Variants of a minibinder against Drosophila extracellular superoxide dismutase

Our starting design was a 74-residue minibinder with three helices, modelled against a patch made mostly of loops on the extracellular Cu-Zn superoxide dismutase of Drosophila melanogaster. Nothing here was measured; every structure and every effect on binding was computed.

The target: AQTRNMPIQAIAYLIGPVQSDNTQVKGNVTFTQNDCGQNVHVRVQLEGLKEGKHGFHIHEKGDLTNGCISMGAHYNPDKVDHGGPDHEVRHVGDLGNLEANSTGIIDVTYTDQVITLTGKLGIIGRGVVVHELEDDLGLGNHTDSKKTGNAGGRIACGVIGIK

The starting binder: QNAYVSDDYSEEEKAEIRFLPRQNIWKKFKAMLGDPEYIKRKGISKAEVEYAKKFVKRVEKEVKKYKKLGLLSQ

Computed backbone of the complex, before any changes:
Amino acid sequence: AQTRNMPIQAIAYLIGPVQSDNTQVKGNVTFTQNDCGQNVHVRVQLEGLKEGKHGFHIHEKGDLTNGCISMGAHYNPDKVDHGGPDHEVRHVGDLGNLEANSTGIIDVTYTDQVITLTGKLGIIGRGVVVHELEDDLGLGNHTDSKKTGNAGGRIACGVIGIK
Amino acid sequence: QNAYVSDDYSEEEKAEIRFLPRQNIWKKFKAMLGDPEYIKRKGISKAEVEYAKKFVKRVEKEVKKYKKLGLLSQ
Repeated sequence: AQTRNMPIQAIAYLIGPVQSDNTQVKGNVTFTQNDCGQNVHVRVQLEGLKEGKHGFHIHEKGDLTNGCISMGAHYNPDKVDHGGPDHEVRHVGDLGNLEANSTGIIDVTYTDQVITLTGKLGIIGRGVVVHELEDDLGLGNHTDSKKTGNAGGRIACGVIGIK
Repeated sequence: QNAYVSDDYSEEEKAEIRFLPRQNIWKKFKAMLGDPEYIKRKGISKAEVEYAKKFVKRVEKEVKKYKKLGLLSQ
């Protein structure tokens, strides 16, 4: 009889503070890795965002004790500069930008070649954060471009758990 | 993806190690650069377009150099 590999799945429930206009960013991010060493499929379903691009990163700590701030910096075990997801130099957590449509919704699926759900460098137990502004992918004319991509404040976040 | 190349490898092995991880990015950037409607629709910045152009040019120059020296197979 044939056996099938069961995919590895993780999920983060993302929620942000209620803003002054009573909007609130919320939703979830689902990660699927069909086998060890395979690319990770990322499904992002969020609502309540301003139209446009928002930086999207895995942060080092799955720690919500001080809201999104306690999640720390981008997950960067290789200790390199910030970049875009398709750049040779990037943080492991550098997932680039999400684009919210005119009704404030993000619903996309894509793959990433760097993150993993397994092993020493796995992202389960870490944080995921959506930012206020567009990530400049480390290409901006700012000192912060090489650290954070100038993506601004943290408008929603969640801990990555086993699904 | 943060691979290094050791001096213990042959020149052919060094060339393959450098090229193989870049091939997927190279293909993605070539496709993007050939699709100006995609660039406009996705709001891809001038800086990212220039990054992609420089990357593609660098990789293609290296591939040509190593093929001329017999260090890469077809």

The binder's first helix set I25, K28 and F29 against target D86, while its R22 paired with target E88. Binder K42 and G43 made backbone hydrogen bonds to target K53. From the third helix, A47, E48, Y51, F55 and R58 covered target H87, E88 and L139. Each variant was made from the best binder so far, which I'll call the parent sequence, and compared with it.

1. We begin with R to H at position 22 and I to Y at position 25. The arginine had formed a salt bridge with target E88, and the isoleucine had rested on target D86. What the pair did, basically, was cut predicted binding sharply, and it was dropped. The binder could no longer be placed reliably. A lost charge or an oversized ring might have been responsible.

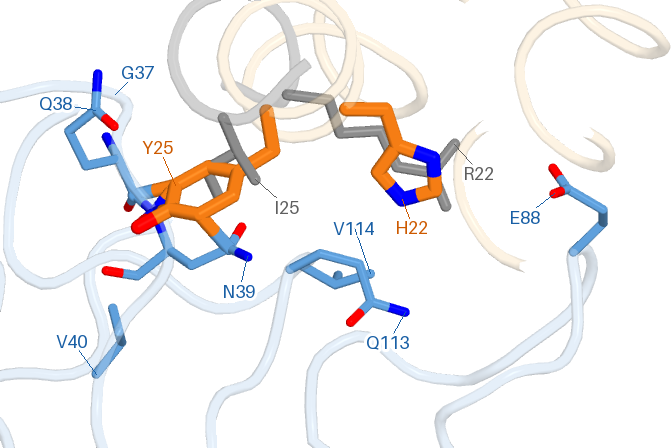
R to H at 22 and I to Y at 25 near target E88, Q113 and V114, with old side chains gray, new ones orange and target residues blue. The close-ups each come from a single predicted structure, whose polar contacts are dashed; the description keeps to bonds found in a majority of the models.

2. Next came V to I at position 49 and K to E at position 65, third-helix sites with no lasting target contact. The predicted verdict was destabilizing for binding, so the parent sequence stayed. Neither new residue engaged the target, although the binder sat differently. The contacts did not explain the loss.

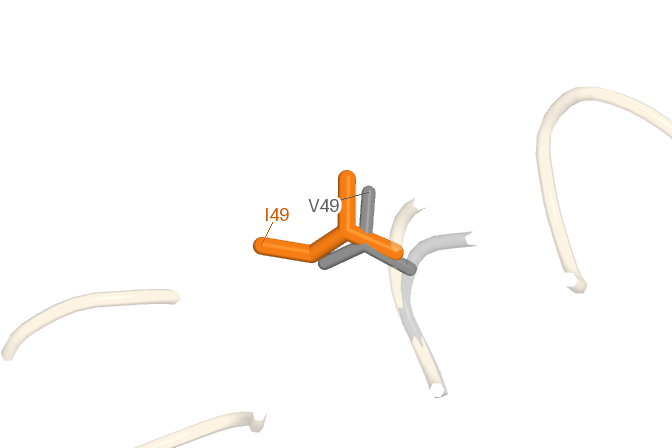
V to I at 49, with no target residue near enough to draw.

3. This variant combined K to G at position 42 with Y to T at position 51. The lysine's backbone had bonded to target K53; the tyrosine had lain against target H87 and L139 and hydrogen-bonded to the E88 backbone. Predicted affinity came out far behind the parent sequence, with no dependable binding arrangement. Threonine probably lacked the ring's reach, and glycine may have loosened the second helix.

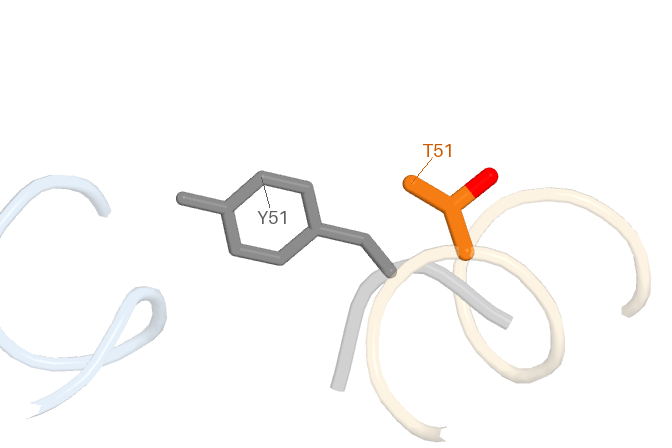
Y to T at 51, with no target residue within drawing range.

4. A to F at position 3 and P to R at position 21 altered the N-terminal loop and first helix, where neither residue had held a steady contact. What they did was boost predicted binding greatly, and both were kept. The binder shifted: F3 met target E88, and R21 grazed target Q113 and V114. Binder Y4 also reached target D78 and L121, and binder N24 bonded to target Q113. The wider footprint plausibly helped, though this comparison could not divide the credit.

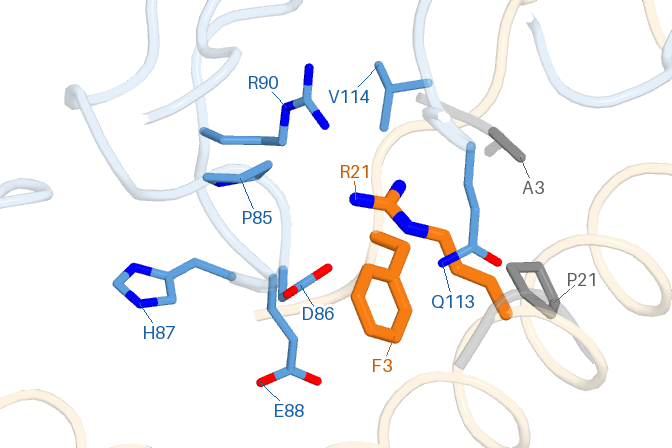
A to F at 3 and P to R at 21, with target E88, Q113 and V114.

5. F to Y at position 3 added a hydroxyl to the ring that had touched target E88. The computed verdict was slightly stabilizing, and the change was carried forward. Y3 now lay on target Q113, with a hydrogen bond between their backbones, while binder R21 bonded to the target H87 backbone and leaned on target V114. The gain may have reflected this resettling more than the hydroxyl itself.

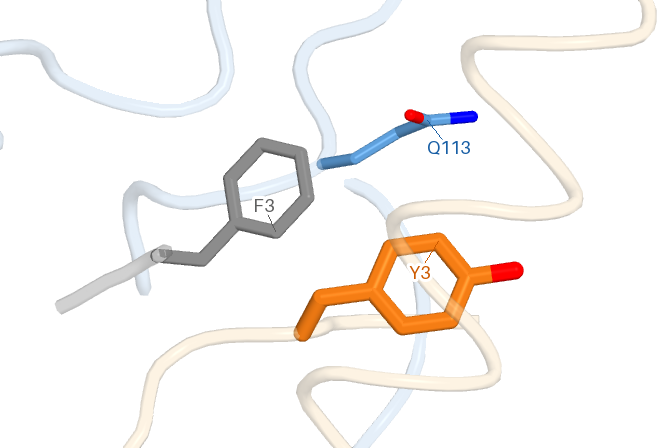
F to Y at 3, beside target Q113.

6. Y to F at position 3, the residue on target Q113, came with D to E at position 8, a loop site without a regular partner. Predicted affinity came out about even, and the parent sequence stood. F3 returned to target E88 and E8 formed a salt bridge with target R4, but binder R21 lost its bond to target H87. Gains and losses perhaps cancelled.

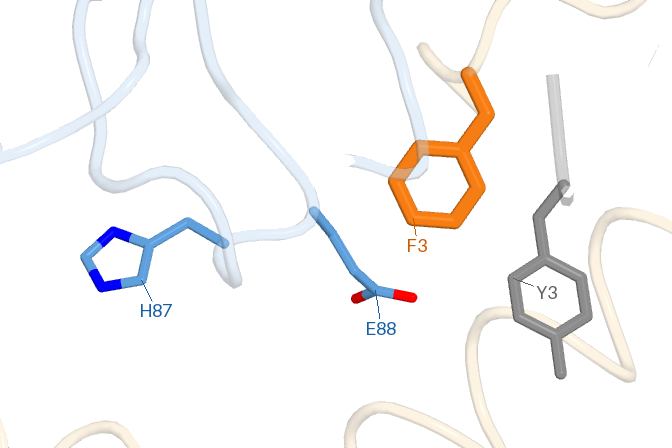
Y to F at 3, with target H87 and E88.

7. Here we had N to H at position 24 and Y to S at position 51. The asparagine had bonded to target Q113, and the tyrosine had spanned target H87, E88 and L139. Their effect was to reduce predicted binding, and neither was kept. H24 preserved the bond, whereas S51 touched only target L139, making the missing ring the likelier cause.

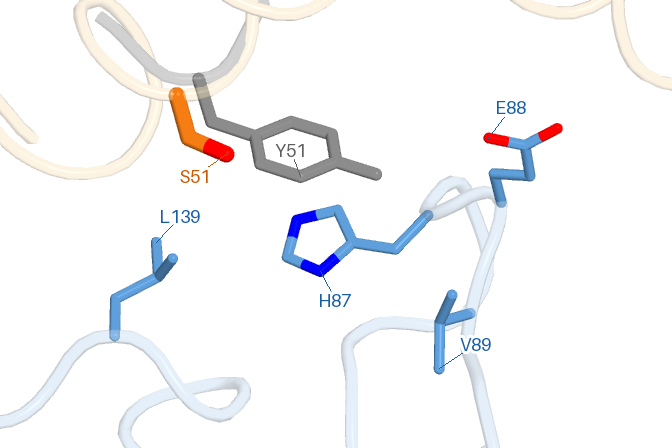
Y to S at 51, among target H87, E88, V89 and L139.

8. R to E at position 21 was paired with K to H at position 28. The arginine had bonded to the backbone of target H87 and E88, and the lysine had salt-bridged target D86. The predicted verdict was strongly destabilizing, and the pair was discarded. No trustworthy placement emerged. Removing two positive charges and adding a negative one probably suited this acidic loop poorly.

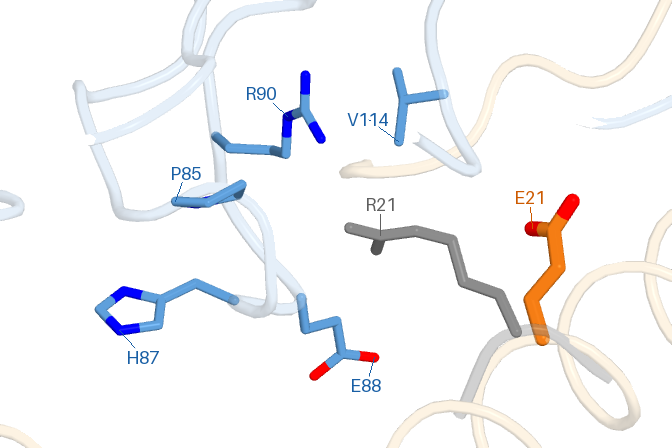
R to E at 21, with target P85, H87, E88, R90 and V114.

9. R to Y at position 22 and N to Y at position 24 replaced the partners of target E88 and Q113, respectively. Modelled affinity came out level with the parent sequence, which remained. Y22 lay against target E88 and hydrogen-bonded to it, and Y24 covered target Q113. The salt bridge therefore seemed replaceable, although a new one between binder D7 and target K120 may have compensated.

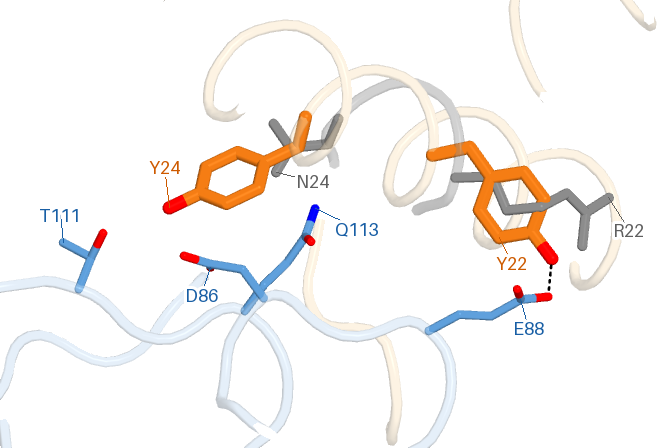
R to Y at 22 and N to Y at 24, near target E88 and Q113.

10. N to Y at position 24 appeared again, now with F to H at position 29. The asparagine had bonded to target Q113, and the phenylalanine had pressed on target D86. Together they raised predicted binding slightly and entered the parent sequence. Y24 rested on target Q113, while H29 kept the contact with target D86 and added a bond to its backbone. A polar ring may have suited that acidic neighbour, but the changes were not separated here.

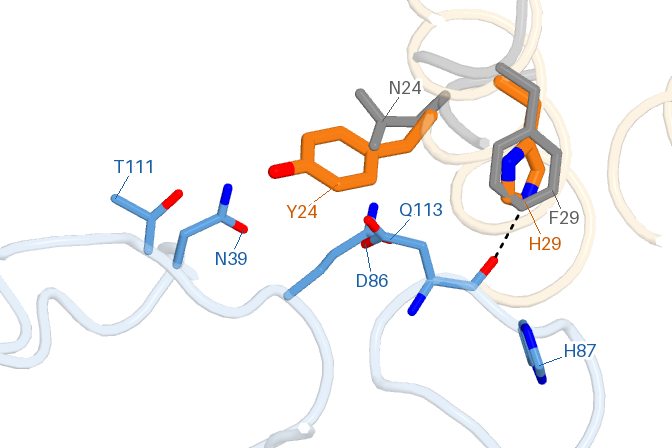
N to Y at 24 and F to H at 29, near target D86 and Q113.

11. Y to S at position 24 and H to K at position 29 revisited those partners of target Q113 and D86. The computed verdict was neutral, so the parent sequence held. S24 hydrogen-bonded to target Q113, and K29 touched target D86 without the backbone bond. Both sites appeared to accept quite different polar side chains.

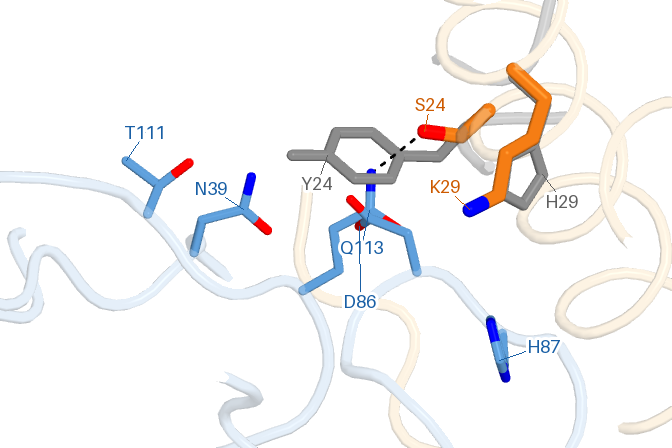
Y to S at 24 and H to K at 29, near target D86 and Q113.

12. In the third helix, E to R at position 48 accompanied Y to Q at position 51. Both old residues had touched target L139, and the tyrosine also held target H87 and E88. Expected affinity fell far behind the parent sequence, and the binder's position became uncertain. As with threonine and serine, losing the ring at 51 was a plausible cause, though the charge reversal could have contributed.

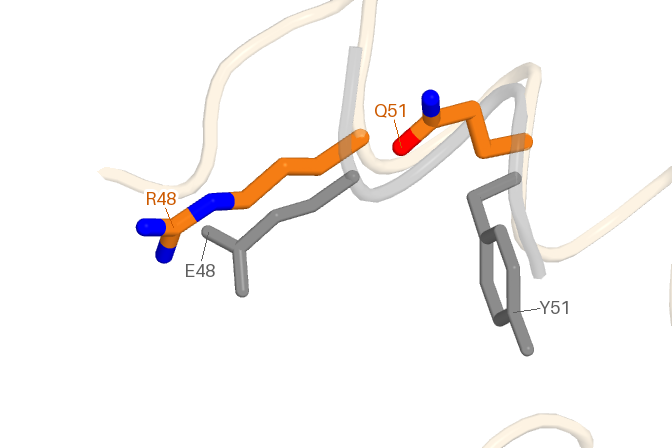
E to R at 48 and Y to Q at 51, with no target residue close enough to show.

13. Y to N at position 24, alone, removed the ring lying on target Q113. This basically left predicted binding as it was, and tyrosine stayed. N24 only brushed target Q113. The ring apparently added little, hinting that H29 had supplied the small gain in variant 10.

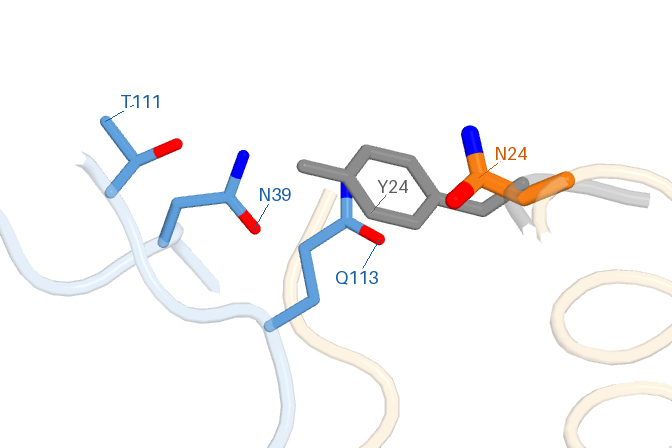
Y to N at 24, with target N39, T111 and Q113.

14. Then came Y to F at position 3 and W to Q at position 26, neither of which had a persistent target contact in this parent sequence. The predicted verdict was stabilizing, and both were adopted. F3 settled on target Q113 with a backbone-to-backbone hydrogen bond, while Q26 stayed out of the interface. A better-seated loop or an indirect effect through the first helix could have been the reason.

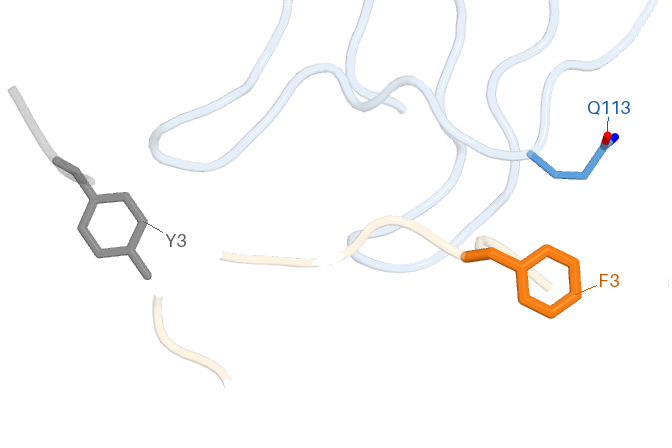
Y to F at 3, beside target Q113.

15. R to W at position 21 went with K to E at position 54. The arginine had bonded to the backbone of target P85, H87 and E88 and touched V114; the lysine had no steady partner. Predicted affinity came out far behind, leaving the parent sequence in place. W21 merely leaned on target E88, E54 remained unengaged, and binder N2 left target G37 as the binder shifted. Tryptophan presumably could not reproduce arginine's fan of hydrogen bonds.

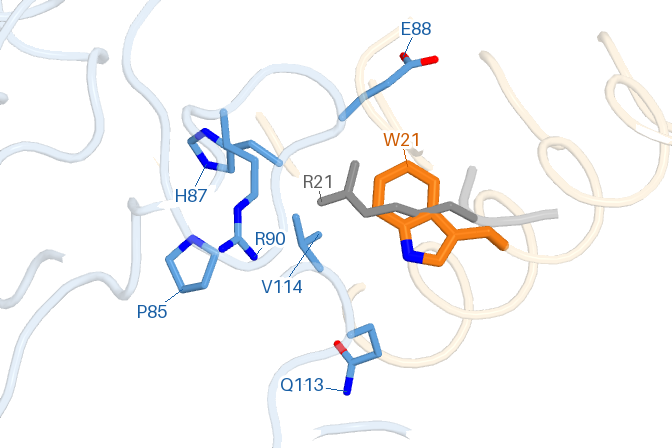
R to W at 21, with target P85, H87, E88 and V114.

16. N to H at position 2 and I to Q at position 44 both fell in loops. The asparagine had bonded to target G37, Q38, N39 and I115, while the isoleucine skimmed target K53. The pair lowered predicted binding and was set aside. H2 touched a broad patch but lost the backbone bond to target G37, Q44 reached target E134 and D136, and binder Y4 lost its bond to target L121. The new contacts may have cost the N-terminal loop its fit.

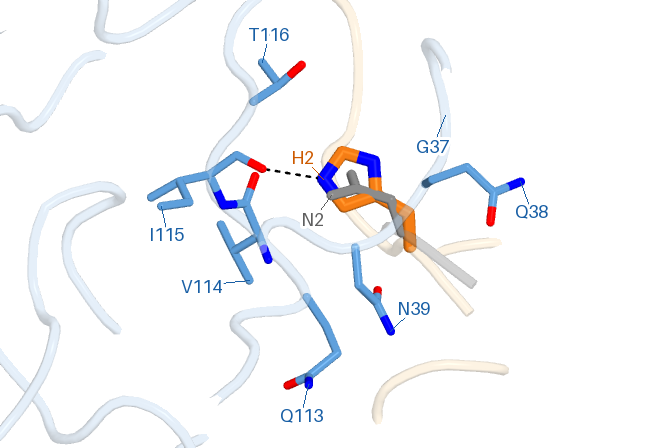
N to H at 2, among target G37, Q38, N39 and Q113 through T116.

17. Y to N at position 24 was repeated in the newer parent sequence, where tyrosine both touched and hydrogen-bonded to target Q113. The modelled verdict was neutral, and tyrosine was retained. N24 scarcely reached target Q113, and binder N2 moved from target G37 toward E88 and R90. Position 24 again looked permissive.

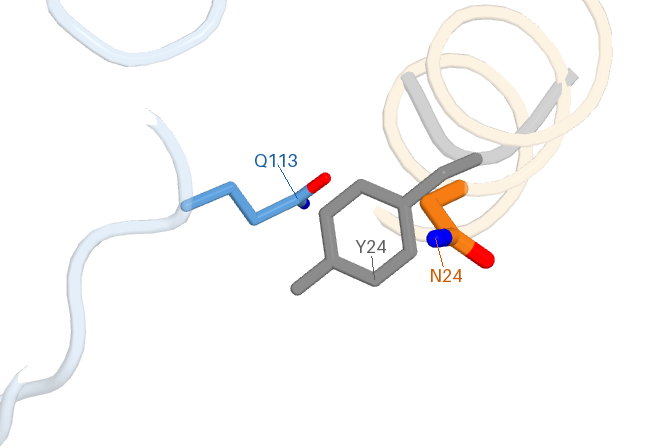
Y to N at 24, beside target Q113.

18. R to P at position 21 joined Y to N at position 24, replacing the residues bonded to the target's P85 to E88 backbone and to its Q113. Predicted affinity trailed the parent sequence by a wide margin. Both new residues made only glancing contact with target Q113, and the binder shifted. Since the change at 24 was neutral alone, the loss pointed to position 21, where proline could donate no hydrogen bonds.

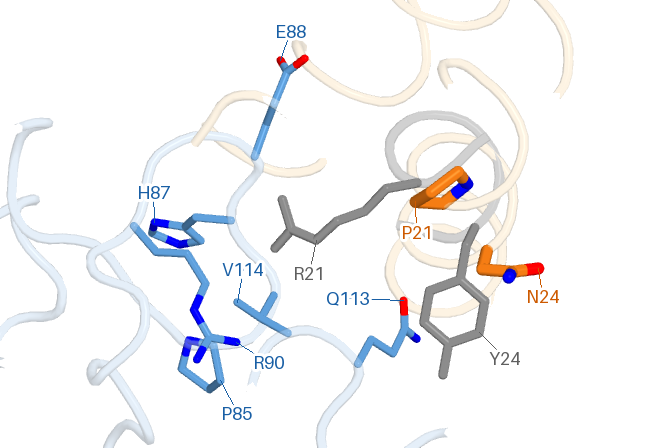
R to P at 21 and Y to N at 24, with target P85, H87, E88 and Q113.

19. F to Q at position 3 and R to N at position 22 replaced the ring on target Q113 and a salt bridge to target E88. What they did was weaken predicted binding, and neither was kept. Q3 moved to target P77, V92 and L121, binder N2 lost target G37, and N22 still hydrogen-bonded to target E88. Given the earlier tolerance at 22, the displaced loop seemed the likelier cause.

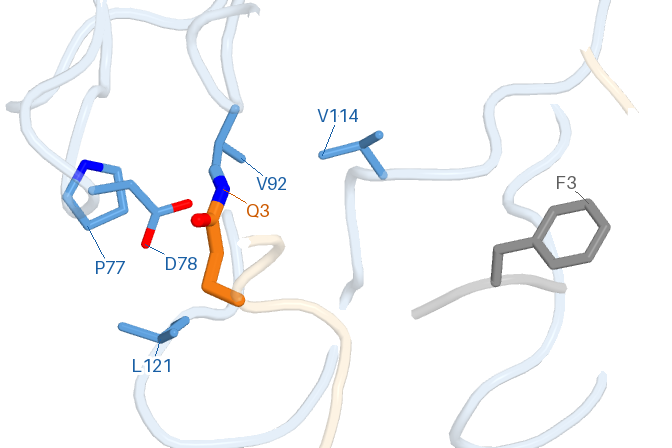
F to Q at 3, with target P77, V92 and L121.

The best design overall was variant 14, predicted to bind far better than the start. It carried A to F at position 3, P to R at 21, N to Y at 24, W to Q at 26 and F to H at 29.

The final binder: QNFYVSDDYSEEEKAEIRFLRRQYIQKKHKAMLGDPEYIKRKGISKAEVEYAKKFVKRVEKEVKKYKKLGLLSQ

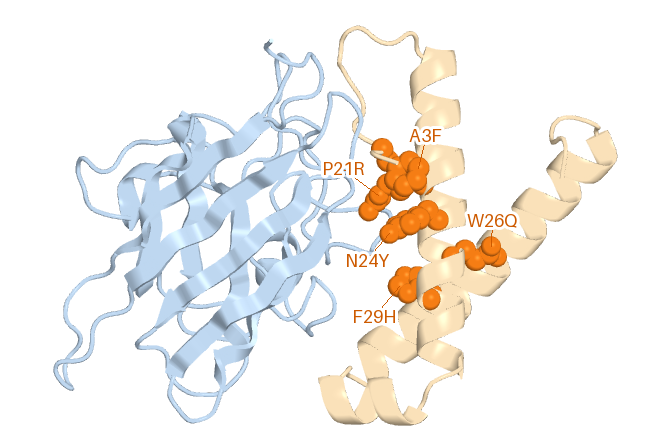
The final complex, with the target pale blue, the binder pale orange and side chains that differ from the start as orange spheres.

So what did this target want? The predictions favored hydrogen-bond donors and positive charges around its acidic loop from P85 to E88. The clearest case was arginine at binder position 21, which bonded to that loop's backbone despite the like charge of nearby target R90. They also favored tyrosine at 51, spanning target H87, E88 and L139, although it was never changed alone. Binder I25, K28 and H29 surrounded target D86, and binder R22, F55 and R58 met target E88. In the binder's N-terminal loop, the preference was for asparagine at 2 and an aromatic ring at 3, against target G37 to N39 and Q113. Position 24 was forgiving, and 22 and 29 accepted some polar alternatives.

The predictions argued against proline, tryptophan or an acid at 21, smaller polar residues at 51, and stripping positive charge from the face toward the acidic loop, though most of that evidence came from paired changes. Extra contacts elsewhere did not reliably improve predicted binding.